# Side-chain changes in a minibinder against a Gemmobacter PAS domain-containing protein

The surface covered by the binder comprised an exposed loop and neighbouring stretches of strand and helix, where arginines bordered a patch of nonpolar residues. It belonged to a PAS domain-containing protein from Gemmobacter, and the sequence used may represent a single domain.

Target sequence: MGAERSNLARLQRAPATAPMAAVLRAHWQRLRKGEALPRRDEFAPRELAPVLSSMFLIEGTERGAARFLIAGRVLCALYGMELRGAPLALLFEPAARGEIAGIVAAMSEDPATVDLTLRAGQSTGRPALLARMTLLPLANRAGTRDLAIGTMEVSTPFMESAPLWPNGEFGQAPRRFGIERCLRGPLRAGGADAPEPPPRGVPLLRLVE

Starting 75-residue minibinder: MTLLDEYLENVDRDDPEAIDEGRQKLFKEYEEKIEEEEDDEEIRRLLDEIDELIDLLEYEFDENGNVVPRLRKRR

Modelled complex:
Amino acid sequence: MGAERSNLARLQRAPATAPMAAVLRAHWQRLRKGEALPRRDEFAPRELAPVLSSMFLIEGTERGAARFLIAGRVLCALYGMELRGAPLALLFEPAARGEIAGIVAAMSEDPATVDLTLRAGQSTGRPALLARMTLLPLANRAGTRDLAIGTMEVSTPFMESAPLWPNGEFGQAPRRFGIERCLRGPLRAGGADAPEPPPRGVPLLRLVE
Amino acid sequence: MTLLDEYLENVDRDDPEAIDEGRQKLFKEYEEKIEEEEDDEEIRRLLDEIDELIDLLEYEFDENGNVVPRLRKRR
């Protein structure tokens, strides 16, 4: 029983560690073969079930922007909308939108892992939020589109029902994040003898829950 | 005729609110069908239709940072 109280105190300060990102990163790393990036079709949704609600898949567009191909229910709830097709920049305050576009473009040119510390500033009736976003590059088909898979985790407890913050206080304005810190990590070579990817019965990720 | 076909034939492409409401409804309909479906090939087909809808969507930011959806023509 004392462990639960200690865990609650950590949860009130989490997710500074980004535990969902750690699960995704481990799976992503296991799929790598040497210097090769994982392909979208190598991800098995069943193996990622614990993180699907916080997870997303983005692709680059011709203008260097990125858009969602898949977005988990936690992200959609935060913005009160279906995010598939919408620009990644939607999550960010206008002043940060050039920066996130540059970050994604740089990943396309020189693949790296990216870890972001995000902040939505305090306003009347809305406490400040901290979040972590991780972006992991994927192999693209030949062409102009670039893929990345990622997670986003908010540091304060997120209400899963009708959230009080994104749509409730000043009309329908969702929380927009600034970028407080960006860490670019070099790619590590994947392990030899990585297991074969699962059969291609079901495409990468569907929205669950 | 697919759910996507029906949406594209009926939506007012000059009305961003109609586009937005219709796409949200359509995504929800696809998700409900996928959740009930156990056949991997049918799930893949439904996800391919979702991917096509995503490909047809384009967004602009207005002066206030809000998004305005548009639909491009099918190939």

All structures and outcomes described here were computed from models of the interface, and none was measured. Each variant was built on the best design so far, called the current lead, and compared with it.

## Asn66Asp

Asn66Asp, in the binder's second strand, improved the modelled interface. The asparagine had only grazed target Arg176, whereas the aspartate formed a salt bridge with it. A negative charge at almost unchanged size probably suited this arginine better than a neutral amide. The variant became the current lead.

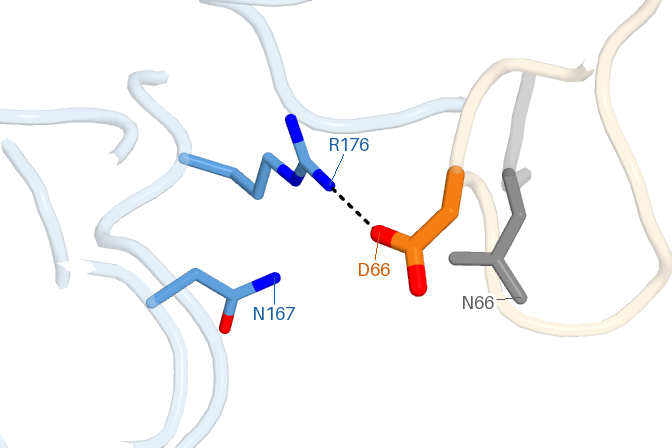
Asn66Asp is shown near target Asn167 and Arg176, with the old side chain in gray, the new one in orange and target residues in blue. In every panel, a dashed line is a polar contact in that particular model; the discussion ignores those that don't recur across predictions.

## Tyr59Trp/Val67Pro

With Tyr59Trp/Val67Pro, one change in each binder strand, the modelled interaction got stronger. Tyr59 had rested on target Gly85, Ala86 and Pro87. The larger tryptophan kept these contacts, reached Met81 and hydrogen-bonded to the Gly85 backbone. Binder Val67 had touched target Met81, Pro87 and Leu90, while proline retained only Leu90.

Elsewhere, binder Arg23 and Gln24 gained hydrogen bonds to the backbone of target Arg84 and Glu82, respectively, and the Asp66 salt bridge was lost. Fuller coverage of the loop may explain the gain, but neither change was tested alone. Both were carried forward.

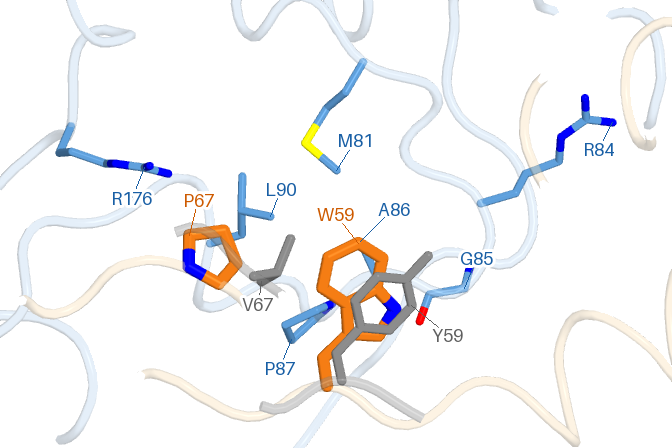
Tyr59Trp/Val67Pro is shown with target Met81, Arg84, Gly85, Ala86, Pro87, Leu90 and Arg176.

## Glu35Asn

Glu35Asn, in the binder's second helix, was predicted to be harmful. Glutamate had formed a salt bridge with target Arg206, but the shorter, neutral asparagine merely brushed Glu209. Binder Leu47 also lost contact with target Leu205. Removing the charge pair probably loosened the hold on the target's C-terminal segment, and Glu35 was retained.

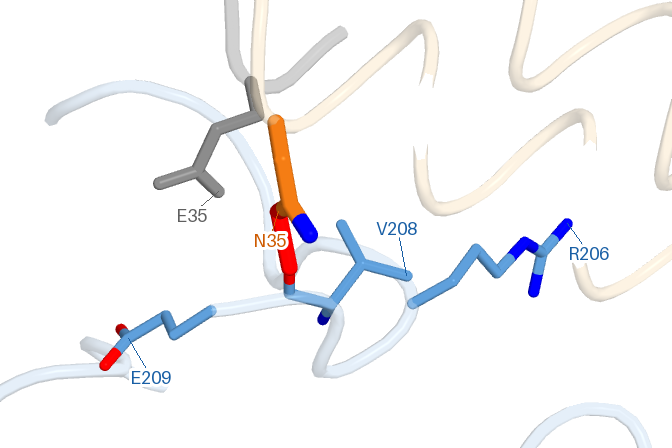
Glu35Asn is shown beside target Arg206, Val208 and Glu209.

## Asp55Ser

The modelled interface deteriorated sharply with Asp55Ser, in the binder's third helix. Aspartate had paired with target Arg67 and Arg145, despite lying near the like-charged Glu59. Serine made only slight contact with Arg67. The binder shifted, its Ile54 losing contact with target Arg67 and its Leu47 with Pro203 and Leu205. A small neutral side chain appeared poorly matched to these arginines, and the change was dropped.

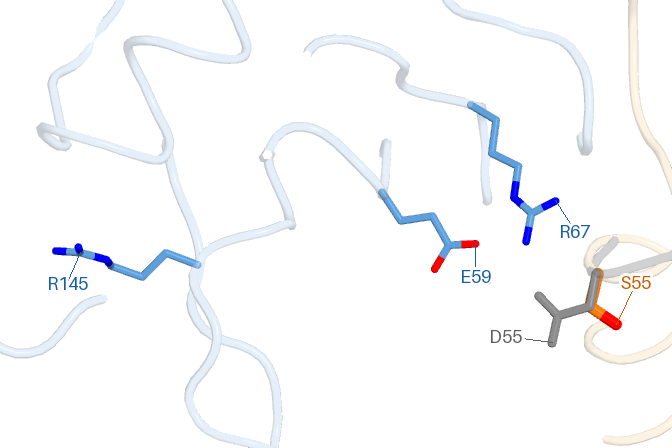
Asp55Ser is shown with target Glu59, Arg67 and Arg145.

## Phe27Tyr/Pro67Arg

Phe27Tyr/Pro67Arg made the modelled interaction much weaker. In the current lead, Phe27 of the second helix lay against target Glu82 and Arg84, and Pro67 against Leu90. The variant could not be placed reliably on the target, so its contacts were unknown. The added hydroxyl or the long, charged arginine could have disturbed the packing, but their effects were not separable. Neither was kept.

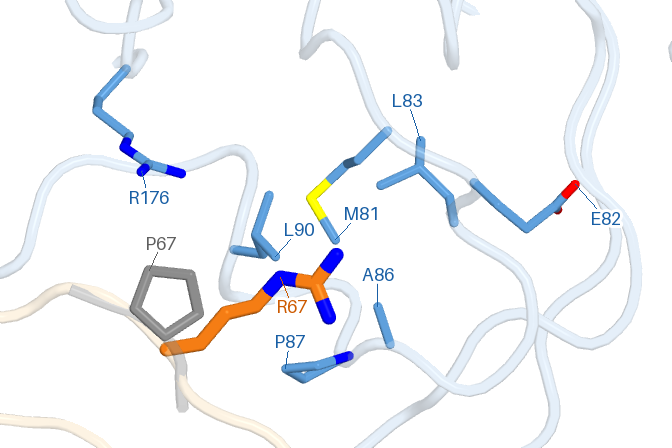
Pro67Arg is shown with the variant overlaid on the earlier design's pose, near target Met81, Glu82, Leu83, Ala86, Pro87, Leu90 and Arg176.

## Leu47Val

Leu47Val, in the third helix, was predicted to be harmless but brought no gain. Leucine had touched target Pro203 and Leu205, and the shorter valine reached only Leu205. The Pro203 contact therefore seemed to contribute little. The current lead kept its leucine.

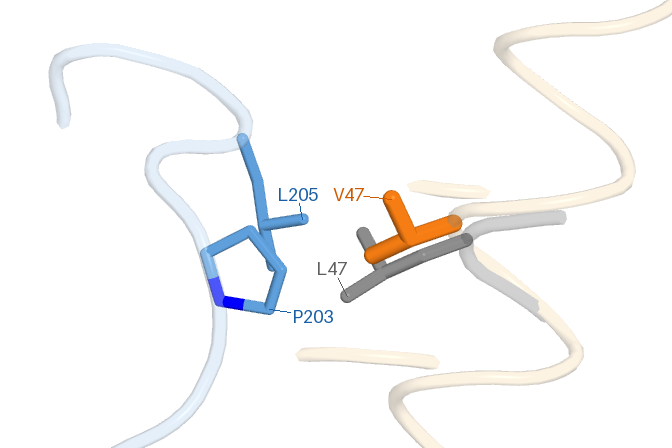
Leu47Val is shown next to target Pro203 and Leu205.

## Trp59Arg

Trp59Arg, in the first strand, caused a large deterioration of the modelled interface. Tryptophan had covered target Met81 and Gly85 through Pro87, with a hydrogen bond to the Gly85 backbone. With arginine, no dependable binding arrangement emerged. A flexible cation was probably a poor substitute for a broad ring on this largely nonpolar patch, and Trp59 stayed.

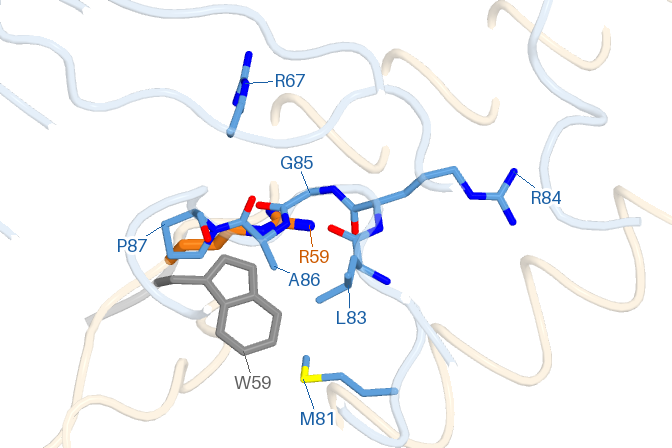
Trp59Arg is shown with the variant overlaid on the earlier design's pose, among target Arg67, Met81, Leu83, Arg84, Gly85, Ala86 and Pro87.

## Arg44Tyr/Asp55Glu

Arg44Tyr/Asp55Glu, both in the third helix, left the modelled interface essentially unchanged. Arg44 had sat near the like-charged target Arg200. Tyrosine instead lay against Arg200 and Gly201, hydrogen-bonding to the former and to the backbone of the latter. Glu55 kept the negative charge but lost aspartate's salt bridges, only skimming target Arg67. Binder Ile54 also lost its packing and backbone hydrogen bond with that arginine, which binder Arg72 now approached.

Gains at position 44 may have offset losses at position 55, although the pair could not establish this. Neither change was adopted.

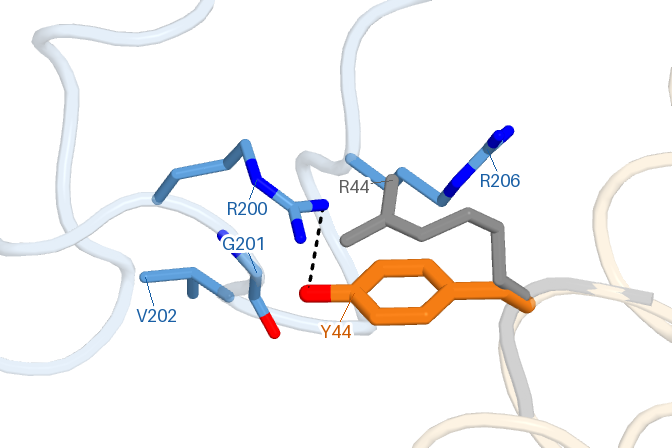
Arg44Tyr is shown with target Arg200, Gly201, Val202 and Arg206.

## Phe61Tyr

The modelled interaction got weaker with Phe61Tyr, in the first strand. Phenylalanine had nestled against target Pro87, Ala89, Leu90 and Arg97, of which tyrosine kept only Arg97. The hydrogen bond from binder Gln24 to the target Glu82 backbone also disappeared. The polar hydroxyl probably displaced the ring from its nonpolar seat, and Phe61 was retained.

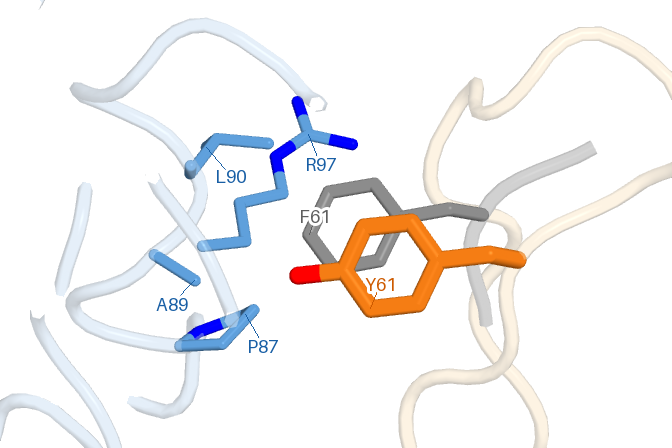
Phe61Tyr is shown against target Pro87, Ala89, Leu90 and Arg97.

## Ile34Arg/Phe61Tyr

Ile34Arg/Phe61Tyr was predicted to be very harmful. Ile34, in the second helix, had made only marginal contact with target Leu205, while Phe61 had occupied the patch around Leu90. The model gave no reliable placement for the variant. Because Phe61Tyr alone had done less damage, Arg34 probably added to it, perhaps by bringing positive charge toward an arginine-rich surface. Both changes were discarded.

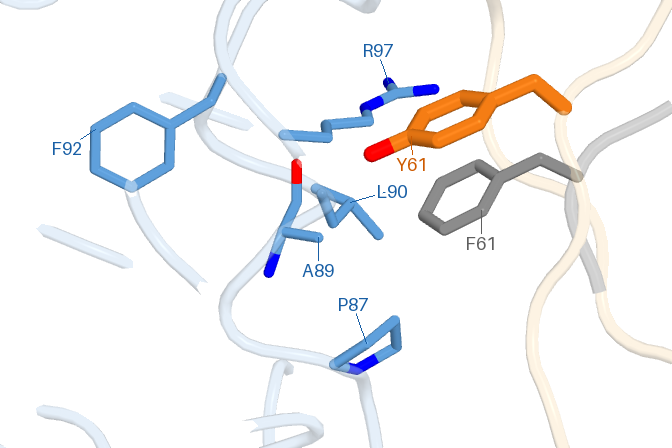
Phe61Tyr is shown with the variant overlaid on the earlier design's pose, near target Pro87, Ala89, Leu90, Phe92 and Arg97.

## Phe27Trp

Phe27Trp, in the second helix, greatly weakened the modelled interaction. Phenylalanine had lain against target Glu82 and Arg84, whereas the tryptophan variant found no convincing position on the target. Together with the earlier variant containing Tyr27, this suggested little tolerance for a larger or more polar ring, though only tryptophan was tested alone. Phe27 remained.

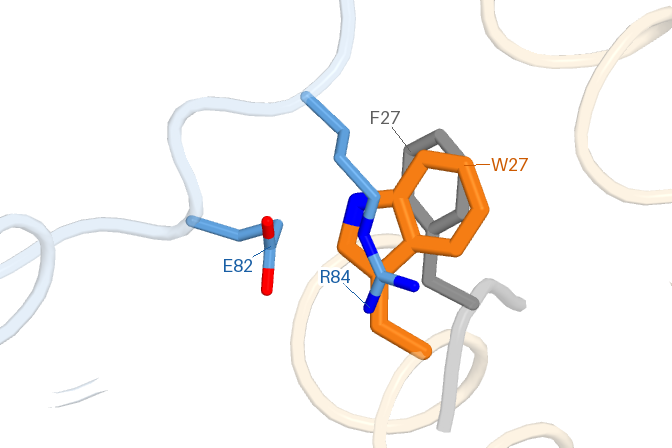
Phe27Trp is shown beside target Glu82 and Arg84.

## Leu57Phe

Leu57Phe, in the first strand, was predicted to be helpful. Leucine had lightly touched target Arg67, Arg84 and Gly85, yet phenylalanine made no consistent target contact. Binder Gln24 lost its contacts with target Glu82, Leu47 lost target Pro203, and Arg72 came near the like-charged target Arg67. These contacts did not explain the gain, which might have arisen from packing within the binder. The variant became the current lead.

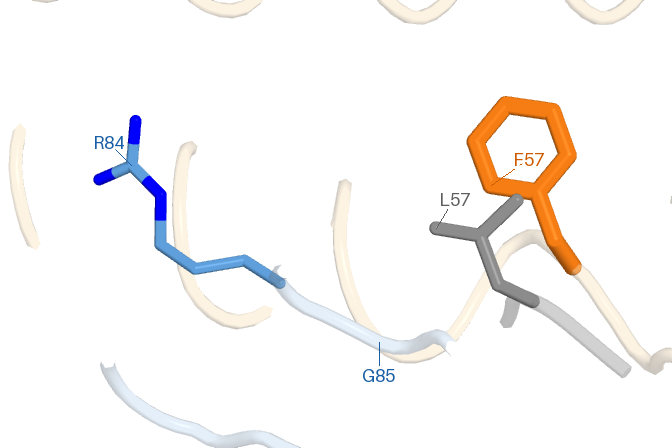
Leu57Phe is shown near target Arg84 and Gly85.

## Glu31Asp

The modelled interface improved with Glu31Asp, in the second helix. Both side chains formed a salt bridge with target Arg84 and lay near the like-charged Glu82, so the contacts offered no clear explanation. The shorter aspartate may have held the same charge pair with less flexibility. The change was carried forward.

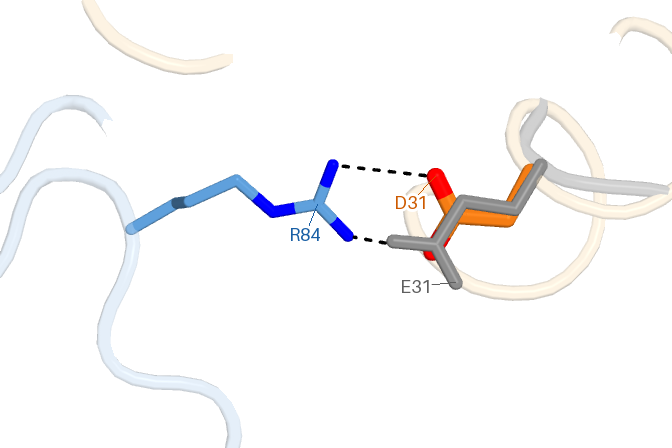
Glu31Asp is shown with target Arg84, with the old binder overlaid on the new pose.

## Trp59Lys

With Trp59Lys, in the first strand, the modelled interaction became far weaker. Lysine maintained none of tryptophan's contacts with the loop from target Met81 to Pro87. The binder moved, separating its Gln24 from target Met81 and its Ile54 from Leu69. As with arginine, a long cationic chain seemed unable to replace the aromatic surface, and Trp59 was kept.

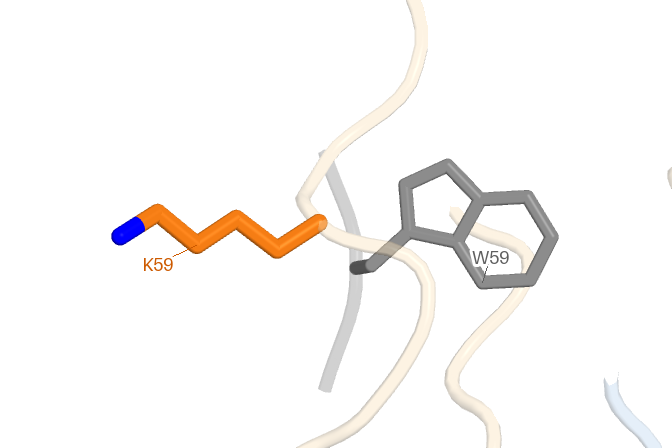
Trp59Lys is shown with the old binder overlaid on the new pose and no target residue close enough to be drawn.

## Ile43Thr

Ile43Thr, in the third helix, made no appreciable difference to the modelled interface. Neither isoleucine nor the smaller, more polar threonine stayed in contact with the target, which probably accounted for the tolerance. The current lead was unchanged.

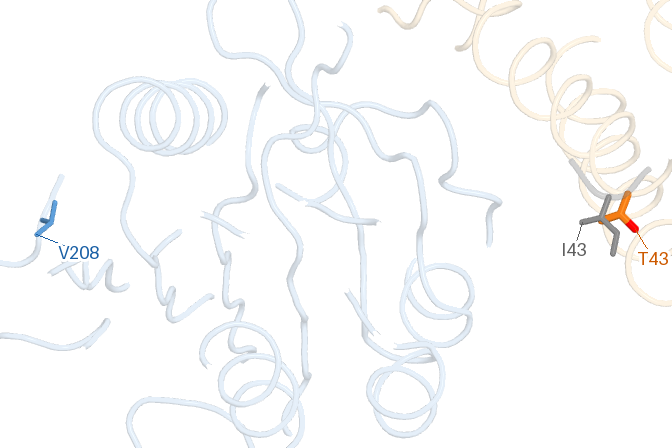
Ile43Thr is shown with target Val208.

## The resulting design

The best design carried Glu31Asp/Leu57Phe/Tyr59Trp/Asn66Asp/Val67Pro. Its modelled interface was far better than the starting one and was predicted with confidence. The salt bridge between binder Asp66 and target Arg176, lost in an intermediate design, was present again.

Final sequence: MTLLDEYLENVDRDDPEAIDEGRQKLFKEYDEKIEEEEDDEEIRRLLDEIDELIDLFEWEFDENGDPVPRLRKRR

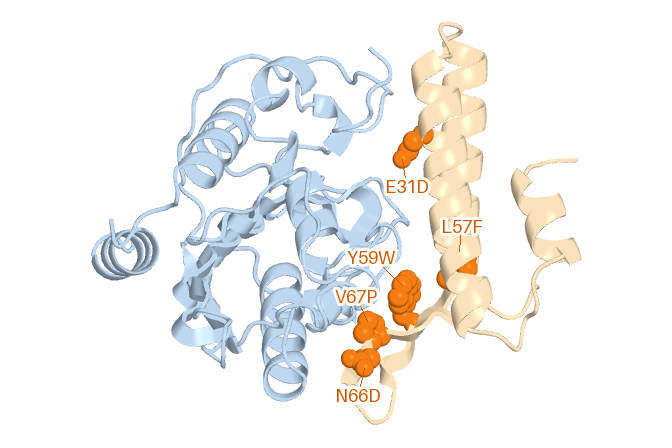
The whole final complex is shown with the target in pale blue, the binder in pale orange and side chains that differ from the start as orange spheres.

## What the predictions favored

The predictions favored aromatic and nonpolar packing along the target surface from Met81 to Leu90. Binder Trp59 covered Met81 and Gly85 through Pro87, Phe61 lay on Pro87, Ala89, Leu90 and Arg97, and Phe27 lay on Glu82 and Arg84. Binder Pro67 touched Leu90 and Ile54 touched Arg67 and Leu69, although their individual contributions were not isolated. Phenylalanine was preferred at position 57 without steady target contact.

Around this core, the models favored acidic side chains facing arginines: binder Asp31 with target Arg84, Asp55 with Arg67, and Asp66 with Arg176. Glutamate also fared better than asparagine at position 35, though its salt bridge was absent from the final interface.

The predictions argued against arginine or lysine at position 59, tryptophan at 27, tyrosine at 61 and serine at 55. Arginine at 34 or 67 and tyrosine at 27 were suspect, but appeared only in paired changes. Positions 43 and 47 tolerated the smaller side chains tried, with no predicted benefit.